Designing a minibinder for a glyoxalase family protein

The target is a glyoxalase/bleomycin resistance/dioxygenase family protein from Pseudomonadota.

Target sequence: MKRFHLSIAVTDLQRSVNFYTTLFAAAPDVLKQDYAKWMLDDPRINFSLNKSERSNGVSHVGLQMDNMQELAAIQERLLLAGQVTVEQPDVECCYSRSSKTWVRDPDNVAWEAFVTHGDTTHYGTDFVLEESSAHSTESSGSHGCCKSEADASGPTRCCV

Starting binder: SSSSDDEWEDMQEFRKALRALSDITEKAAKSDDNDSDYEKLAEEFQKALNKAVKLFDKLFGDDS

A model of the two together, with the target as the first chain:
């Protein structure tokens, strides 16, 4: 059964952790210097915070899957629909090891379809997800995997 | 009741909920912790989050 994943970029991680701990009435399941995660049953969500130097808001959304067969099925559907995707087989990101497919929706929101293989002790390696549209507006949304390109700290990190 | 029309409407509501979550997060970053608006923003966030999760399950959930 697919689980909704929501990643929020925040400039003050500790303040936001305090806020969401109160809101969810639960401590985060993962808490690091630059990252926090709640795996909640009500609402049923994989909710994460990523520290950003200057962005506050939705960084990306995702489909957390149970197995590689489900991931392969989504990859095939996206390819048949002519979508441009980025594949990250068996990568370490956001203190987790996972296989991922990235695509942008028509609103330029980054979507992650992924299977988690296990936890790691390191944040991992990032990449930059290209935008689906290159029009000139200053209001562009999330551009990267885990964080928007508006983050001044360099390449966007991909987190689950 | 066409399934394609319903899915399009549900997707628009989902996108609206995501935009609300971003806006609320940005406003909360600018508020003082003792501000009464902060508590209202928390309530608005919870409502938008619950709506987003419900719509996600409807749009992408399994038949189980």
């Amino acid at each position: 059964m697919k689980r909704f994943h929501l990643s929020i970029a925040v400039t003050d991680l500790q303040r936001s952790v305090n806020f969401y701990t109160t809101l969810f009435a639960a401590a985060p399941d993962v808490l690091k210097q630059d990252y926090a995660k709640w795996m909640l049953d009500d609402p049923r969500i994989n909710f994460s915070l990523n520290k950003s130097e200057r962005s506050n808001g939705v960084s990306h959304v995702g489909l957390q899957m149970d197995n590689m067969q489900e991931l392969a099925a989504i990859q095939e559907r996206l390819l048949l629909a002519g979508q441009v995707t980025v594949e990250q087989p068996d990568v370490e990101c956001c203190y987790s090891r996972s296989s991922k497919t990235w695509v942008r929706d028509p609103d330029n929101v980054a979507w992650e379809a992924f299977v988690t293989h296990g936890d790691t002790t390191h944040y991992g390696t990032d990449f930059v997800l290209e935008e689906s549209s290159a029009h000139s507006t200053e209001s562009s949304g999330s551009h990267g995997c885990c964080k928007s390109e508006a983050d001044a700290s360099g390449p966007t990190r991909c987190c689950v | 009741s066409s399934s394609s029309d319903d899915e399009w409407e549900d997707m628009q509501e989902f996108r609206k909920a995501l935009r609300a979550l971003s806006d609320i997060t940005e406003k909360a970053a600018k508020s003082d912790d003792n501000d009464s608006d902060y508590e209202k923003l928390a309530e608005e966030f919870q409502k938008a989050l619950n709506k987003a999760v419900k719509l996600f399950d409807k749009l992408f959930g399994d038949d189980s």

Every structure and binding effect described here is predicted by computation, not measured.

1. What happens with F45W and Q46L, when binder Phe45 rests against target Tyr20, Leu23 and Phe47, and binder Gln46 against Leu23? The mutant matches the baseline, the best design so far, in silico and is set aside. Trp45 adds target Phe24 and a hydrogen bond to Tyr20, while Leu46 keeps Leu23. This greasy patch apparently accommodates the larger ring without rewarding it.

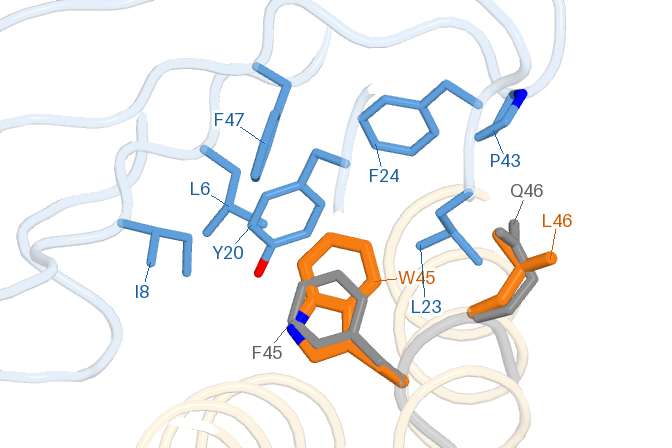
F45W and Q46L near target Tyr20, Leu23, Phe24 and Phe47, with old side chains gray, new ones orange and target residues blue. Here and below, any dashes link polar atoms that lie close in one sampled model; the text goes by what most predictions agree on, which may be fewer bonds.

2. Binder Phe14 touches target Phe4 and Trp111, and binder Gln46 touches target Leu23. How do F14Y and Q46N fare? They tie in silico, so the baseline stays. Both new residues keep the old partners, and tyrosine probably preserves the aromatic fit. A new salt bridge from binder Asp57 to target Arg44 brings no net gain.

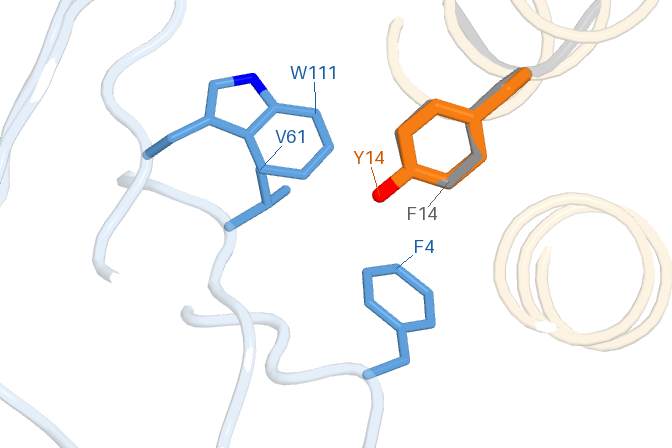
F14Y beside target Phe4, Val61 and Trp111.

3. What follows from A28E and V53A, given that binder Ala28's backbone bonds to target Arg15 and binder Val53 contacts target Phe4, Pro43 and Ile45? Performance holds level in silico, and neither change is kept. Glu28 adds a salt bridge to target Arg15 and touches Phe19, but Ala53 loses Phe4 and binder Ala29 loses its backbone bond. Gains and losses may cancel.

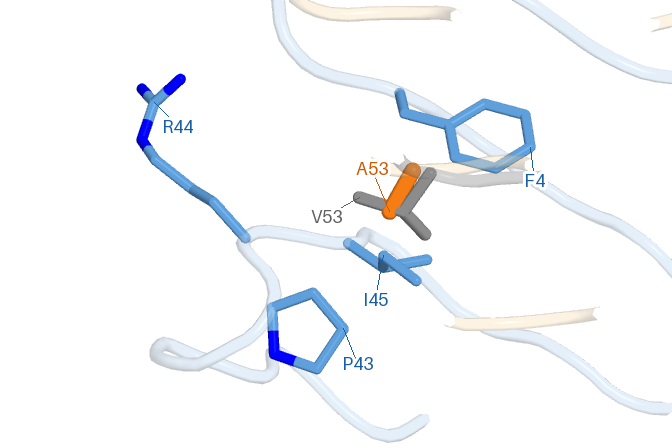
V53A near target Phe4, Pro43 and Ile45.

4. Binder Glu26 grazes target Asn56, while binder Ala29 leans on it and bonds through its backbone to target Arg15. What do E26D and A29T do? The mutant underperforms in silico and is dropped. Both new side chains hydrogen-bond to Asn56, so the contacts do not explain the decline. Aspartate and threonine may simply suit the first helix less well.

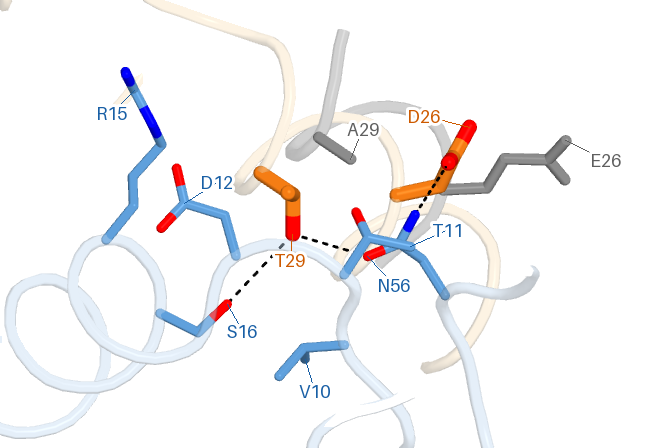
E26D and A29T near target Arg15 and Asn56.

5. How do S22T and Q46W compare, where binder Ser22 bonds to the backbone of target Val58 and binder Gln46 meets target Leu23? The result is a draw in silico, leaving the baseline in place. Thr22 retains the bond and adds target Gly57, while Trp46 spreads onto Phe24 and Pro43. Broader contact alone seems insufficient.

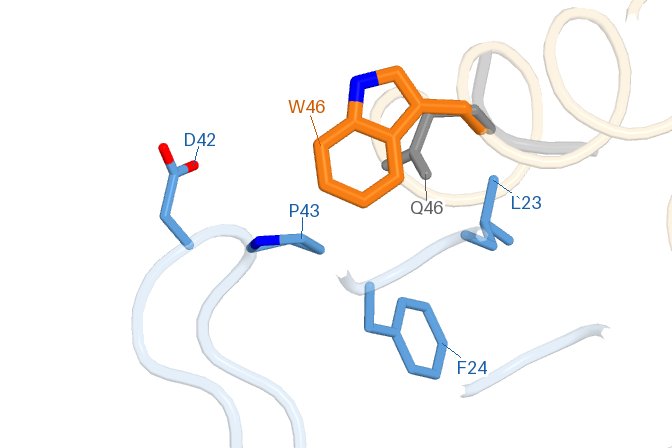
Q46W near target Leu23, Phe24 and Pro43.

6. Binder Phe56 lies against target Arg3, Phe4 and Leu63, and binder Phe60 against Leu63 and Trp111. What comes of F56R and F60K? This mutant underperforms by a wide margin in silico and is discarded. It cannot be placed reliably on the target. Putting positive charges on a largely hydrophobic surface is the likely cause, though either change could dominate.

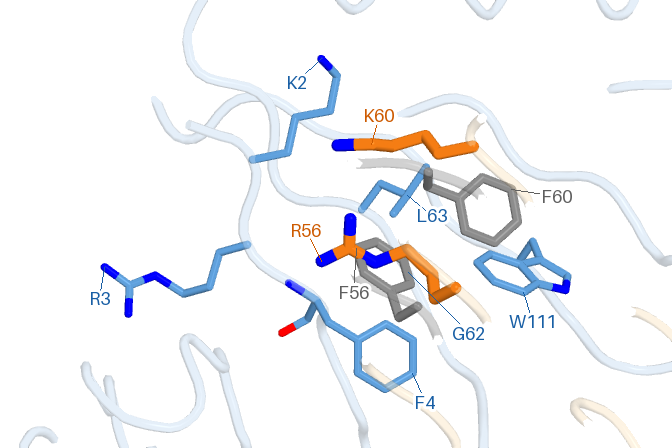
F56R and F60K with target Arg3, Phe4, Leu63 and Trp111.

7. What about L18V and D33Y, when binder Leu18 contacts target Val61 and binder Asp33 forms a salt bridge with target Arg15? In silico the mutant is on a par with the baseline, which stands. Val18 touches target Val58 and Val61, and Tyr33 lies against the arginine. Nonpolar contact may compensate for the lost charge pair.

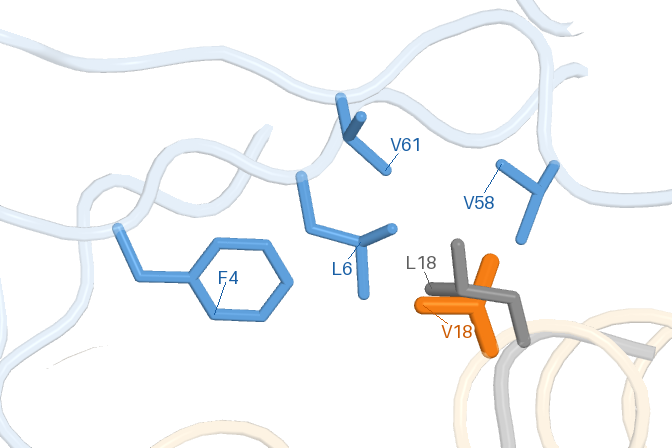
L18V near target Val58 and Val61.

8. Binder Arg15 makes a salt bridge with target Asp107, and binder Gln46 touches target Leu23. Where do R15H and Q46M lead? The mutant outperforms in silico and becomes the baseline. His15 hydrogen-bonds to target Asp105 while touching Asp107, Met46 adds Phe24, and binder Leu18 reaches target Val109. Compact histidine may suit the acidic loop and flexible methionine the hydrophobic patch, but their effects are not separated.

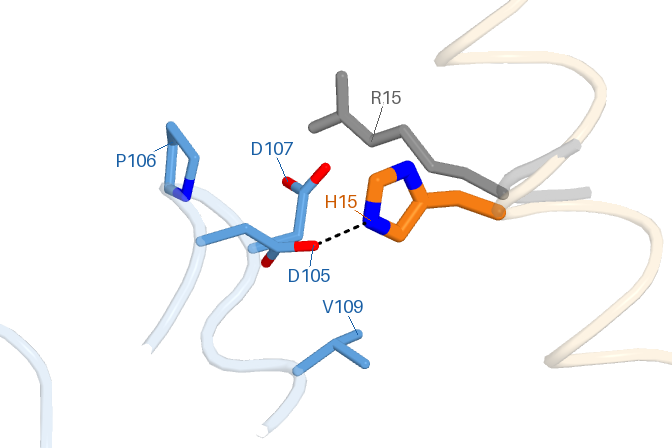
R15H beside target Asp105, Asp107 and Val109.

9. What results from H15R and S31T, with binder His15 engaging target Asp105 and Asp107, and binder Ser31's backbone bonding to target Arg15? Little moves in silico, and the baseline is retained. The restored arginine bridges to Asp107 and Thr31 keeps the backbone bond, while binder Leu18 loses target Val109. The acidic loop appears to accept either histidine or arginine.

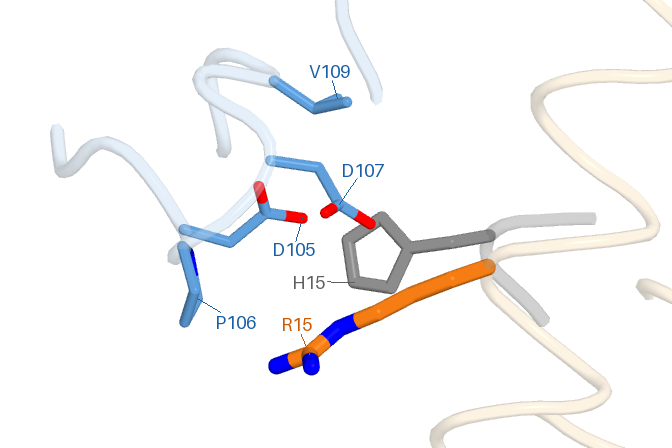
H15R beside target Asp105, Pro106 and Asp107.

10. Binder Ser31 offers its backbone to target Arg15, and binder Ala42 touches target Phe19. How does S31T do alongside A42M? The pair outperforms in silico, and both are carried forward. Thr31 preserves the bond, Met42 spans target Phe19 and Thr22, and binder Ala28 also meets Phe19. Fuller coverage of this target helix is a plausible reason, although methionine is not tested alone.

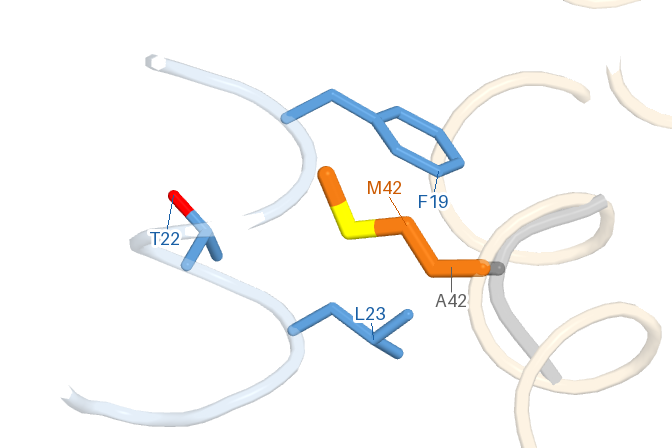
A42M near target Phe19, Thr22 and Leu23.

11. What is the effect of F14I and H15Y, where binder Phe14 contacts target Phe4 and Trp111, and binder His15 bonds to target Asp105 and Asp107? In silico the mutant underperforms, so the baseline stays. Ile14 loses Phe4, Tyr15 engages only Asp105, and binder Leu18 leaves target Val109. Losing the ring at 14 or adding bulk at 15 could be responsible.

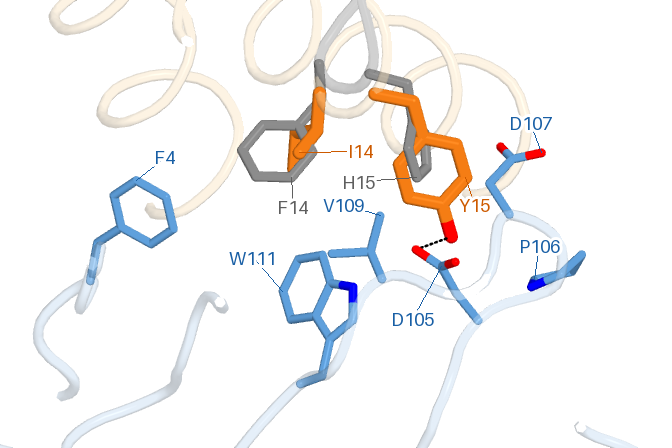
F14I and H15Y near target Phe4, Asp105, Asp107 and Trp111.

12. Binder His15 bonds to target Asp105 and Asp107, and binder Met42 covers target Phe19 and Thr22. What do H15R and M42I bring? They underperform in silico and are rejected. The arginine regains its salt bridge, but Ile42 misses Thr22, and binder Met46 loses target Phe24. Since H15R was tolerated in mutant 9, suspicion falls on the shorter, branched isoleucine.

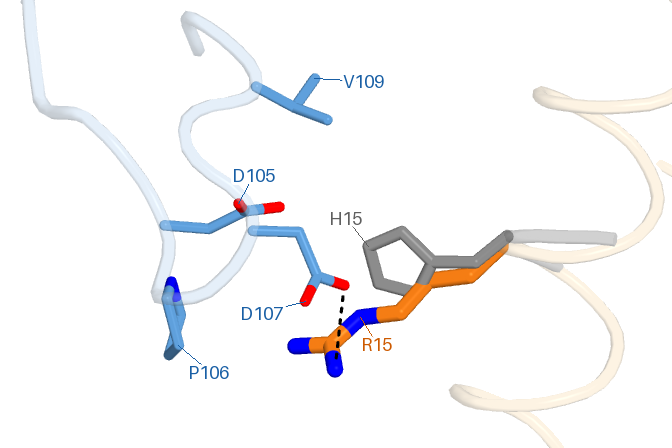
H15R near target Asp105, Asp107 and Val109.

13. How do N50R and G61N perform, given that binder Asn50 only brushes target Pro43 and binder Gly61 has no lasting partner? The mutant outperforms in silico and takes over as the baseline. Arg50 forms a salt bridge with target Asp42, while Asn61 touches target Met1 and Lys2 and bonds to the Lys2 backbone. Either or both may help by recruiting polar partners at the rim.

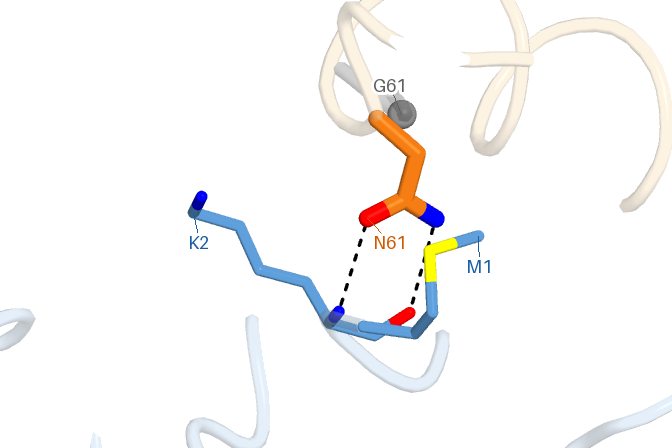
G61N beside target Met1 and Lys2.

14. Binder Leu18 sits against target Val61 and Val109, and binder Asn61 engages target Met1 and Lys2. What happens with L18A and N61D? The baseline remains, as this mutant underperforms in silico. Ala18 only skims target Val58, and Asp61 loses the backbone bond and scarcely meets Met1. Alanine is probably too small for the hydrophobic site, but the lost bond may matter too.

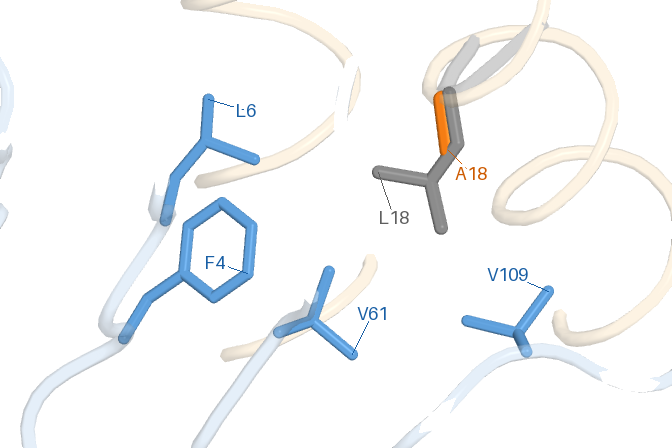
L18A near target Val61 and Val109.

15. What do A17L and T25V offer, when binder Ala17 makes no persistent target contact and binder Thr25 touches target Asn56 and Gly57? The designs are comparable in silico, and neither change is adopted. Leu17 still finds no partner, while Val25 adds target Ile8. Threonine's shape may matter more here than its hydroxyl.

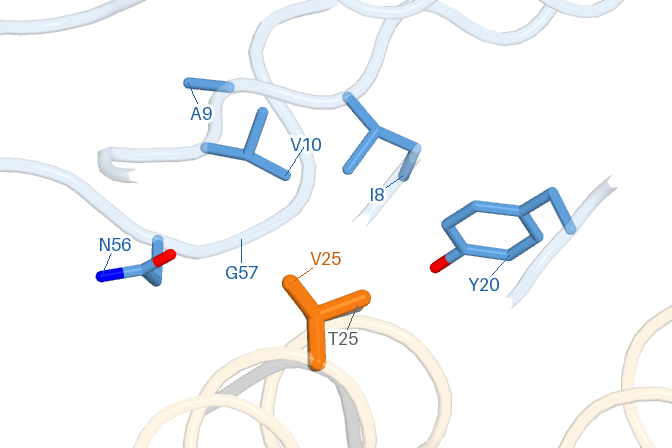
T25V near target Ile8, Asn56 and Gly57.

16. Binder Phe14 meets target Phe4 and Trp111, and binder Phe45 meets target Tyr20, Leu23 and Phe47. How do F14W and F45A turn out? They underperform in silico and are not kept. Trp14 adds target Val61, but binder Leu18 loses Val61 and Val109, and Ala45 touches only Phe19. An emptied pocket at 45 is a likely cause, perhaps compounded by tryptophan crowding Leu18.

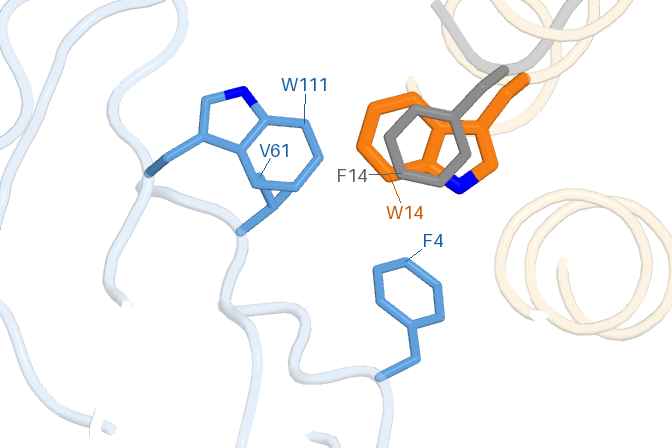
F14W near target Phe4, Val61 and Trp111.

The best design is mutant 13, which carries R15H, S31T, A42M, Q46M, N50R and G61N. It far outperforms the starting binder in silico, with a confidently predicted interface.

Final binder: SSSSDDEWEDMQEFHKALRALSDITEKAAKTDDNDSDYEKLMEEFMKALRKAVKLFDKLFNDDS

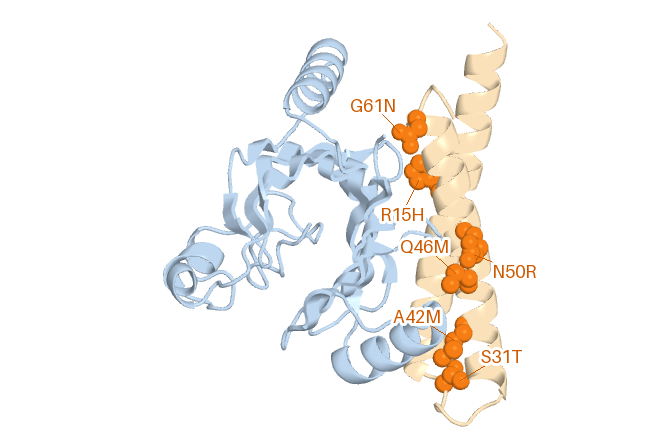
The final complex, with the target pale blue, the binder pale orange and side chains that differ from the start as orange spheres.

What does this target want from a binder? The predictions favor a hydrophobic core: Phe56 and Phe60 over target Leu63 and Trp111, phenylalanine or tyrosine at 14 against target Phe4, and leucine or valine at 18 against target Val61. Along the target helix bearing Phe19 and Leu23, they favor a large aromatic at binder position 45 and methionine at 42 and 46, though 46 tolerates varied side chains.

At the rim, the favored binder residues are histidine or arginine at 15 for target Asp107, Arg50 for target Asp42, and Asn61 for the backbone of target Lys2. Serine or threonine at 22 bonds to target Val58, and the binder backbone at 28, 29 and 31 holds target Arg15.

The predictions argue most strongly against charges at binder positions 56 and 60. Alanine at 18 or 45, isoleucine at 14 or 42, tyrosine at 15, aspartate at 61, and Asp26 with Thr29 also warrant caution, although each was tested only as part of a pair.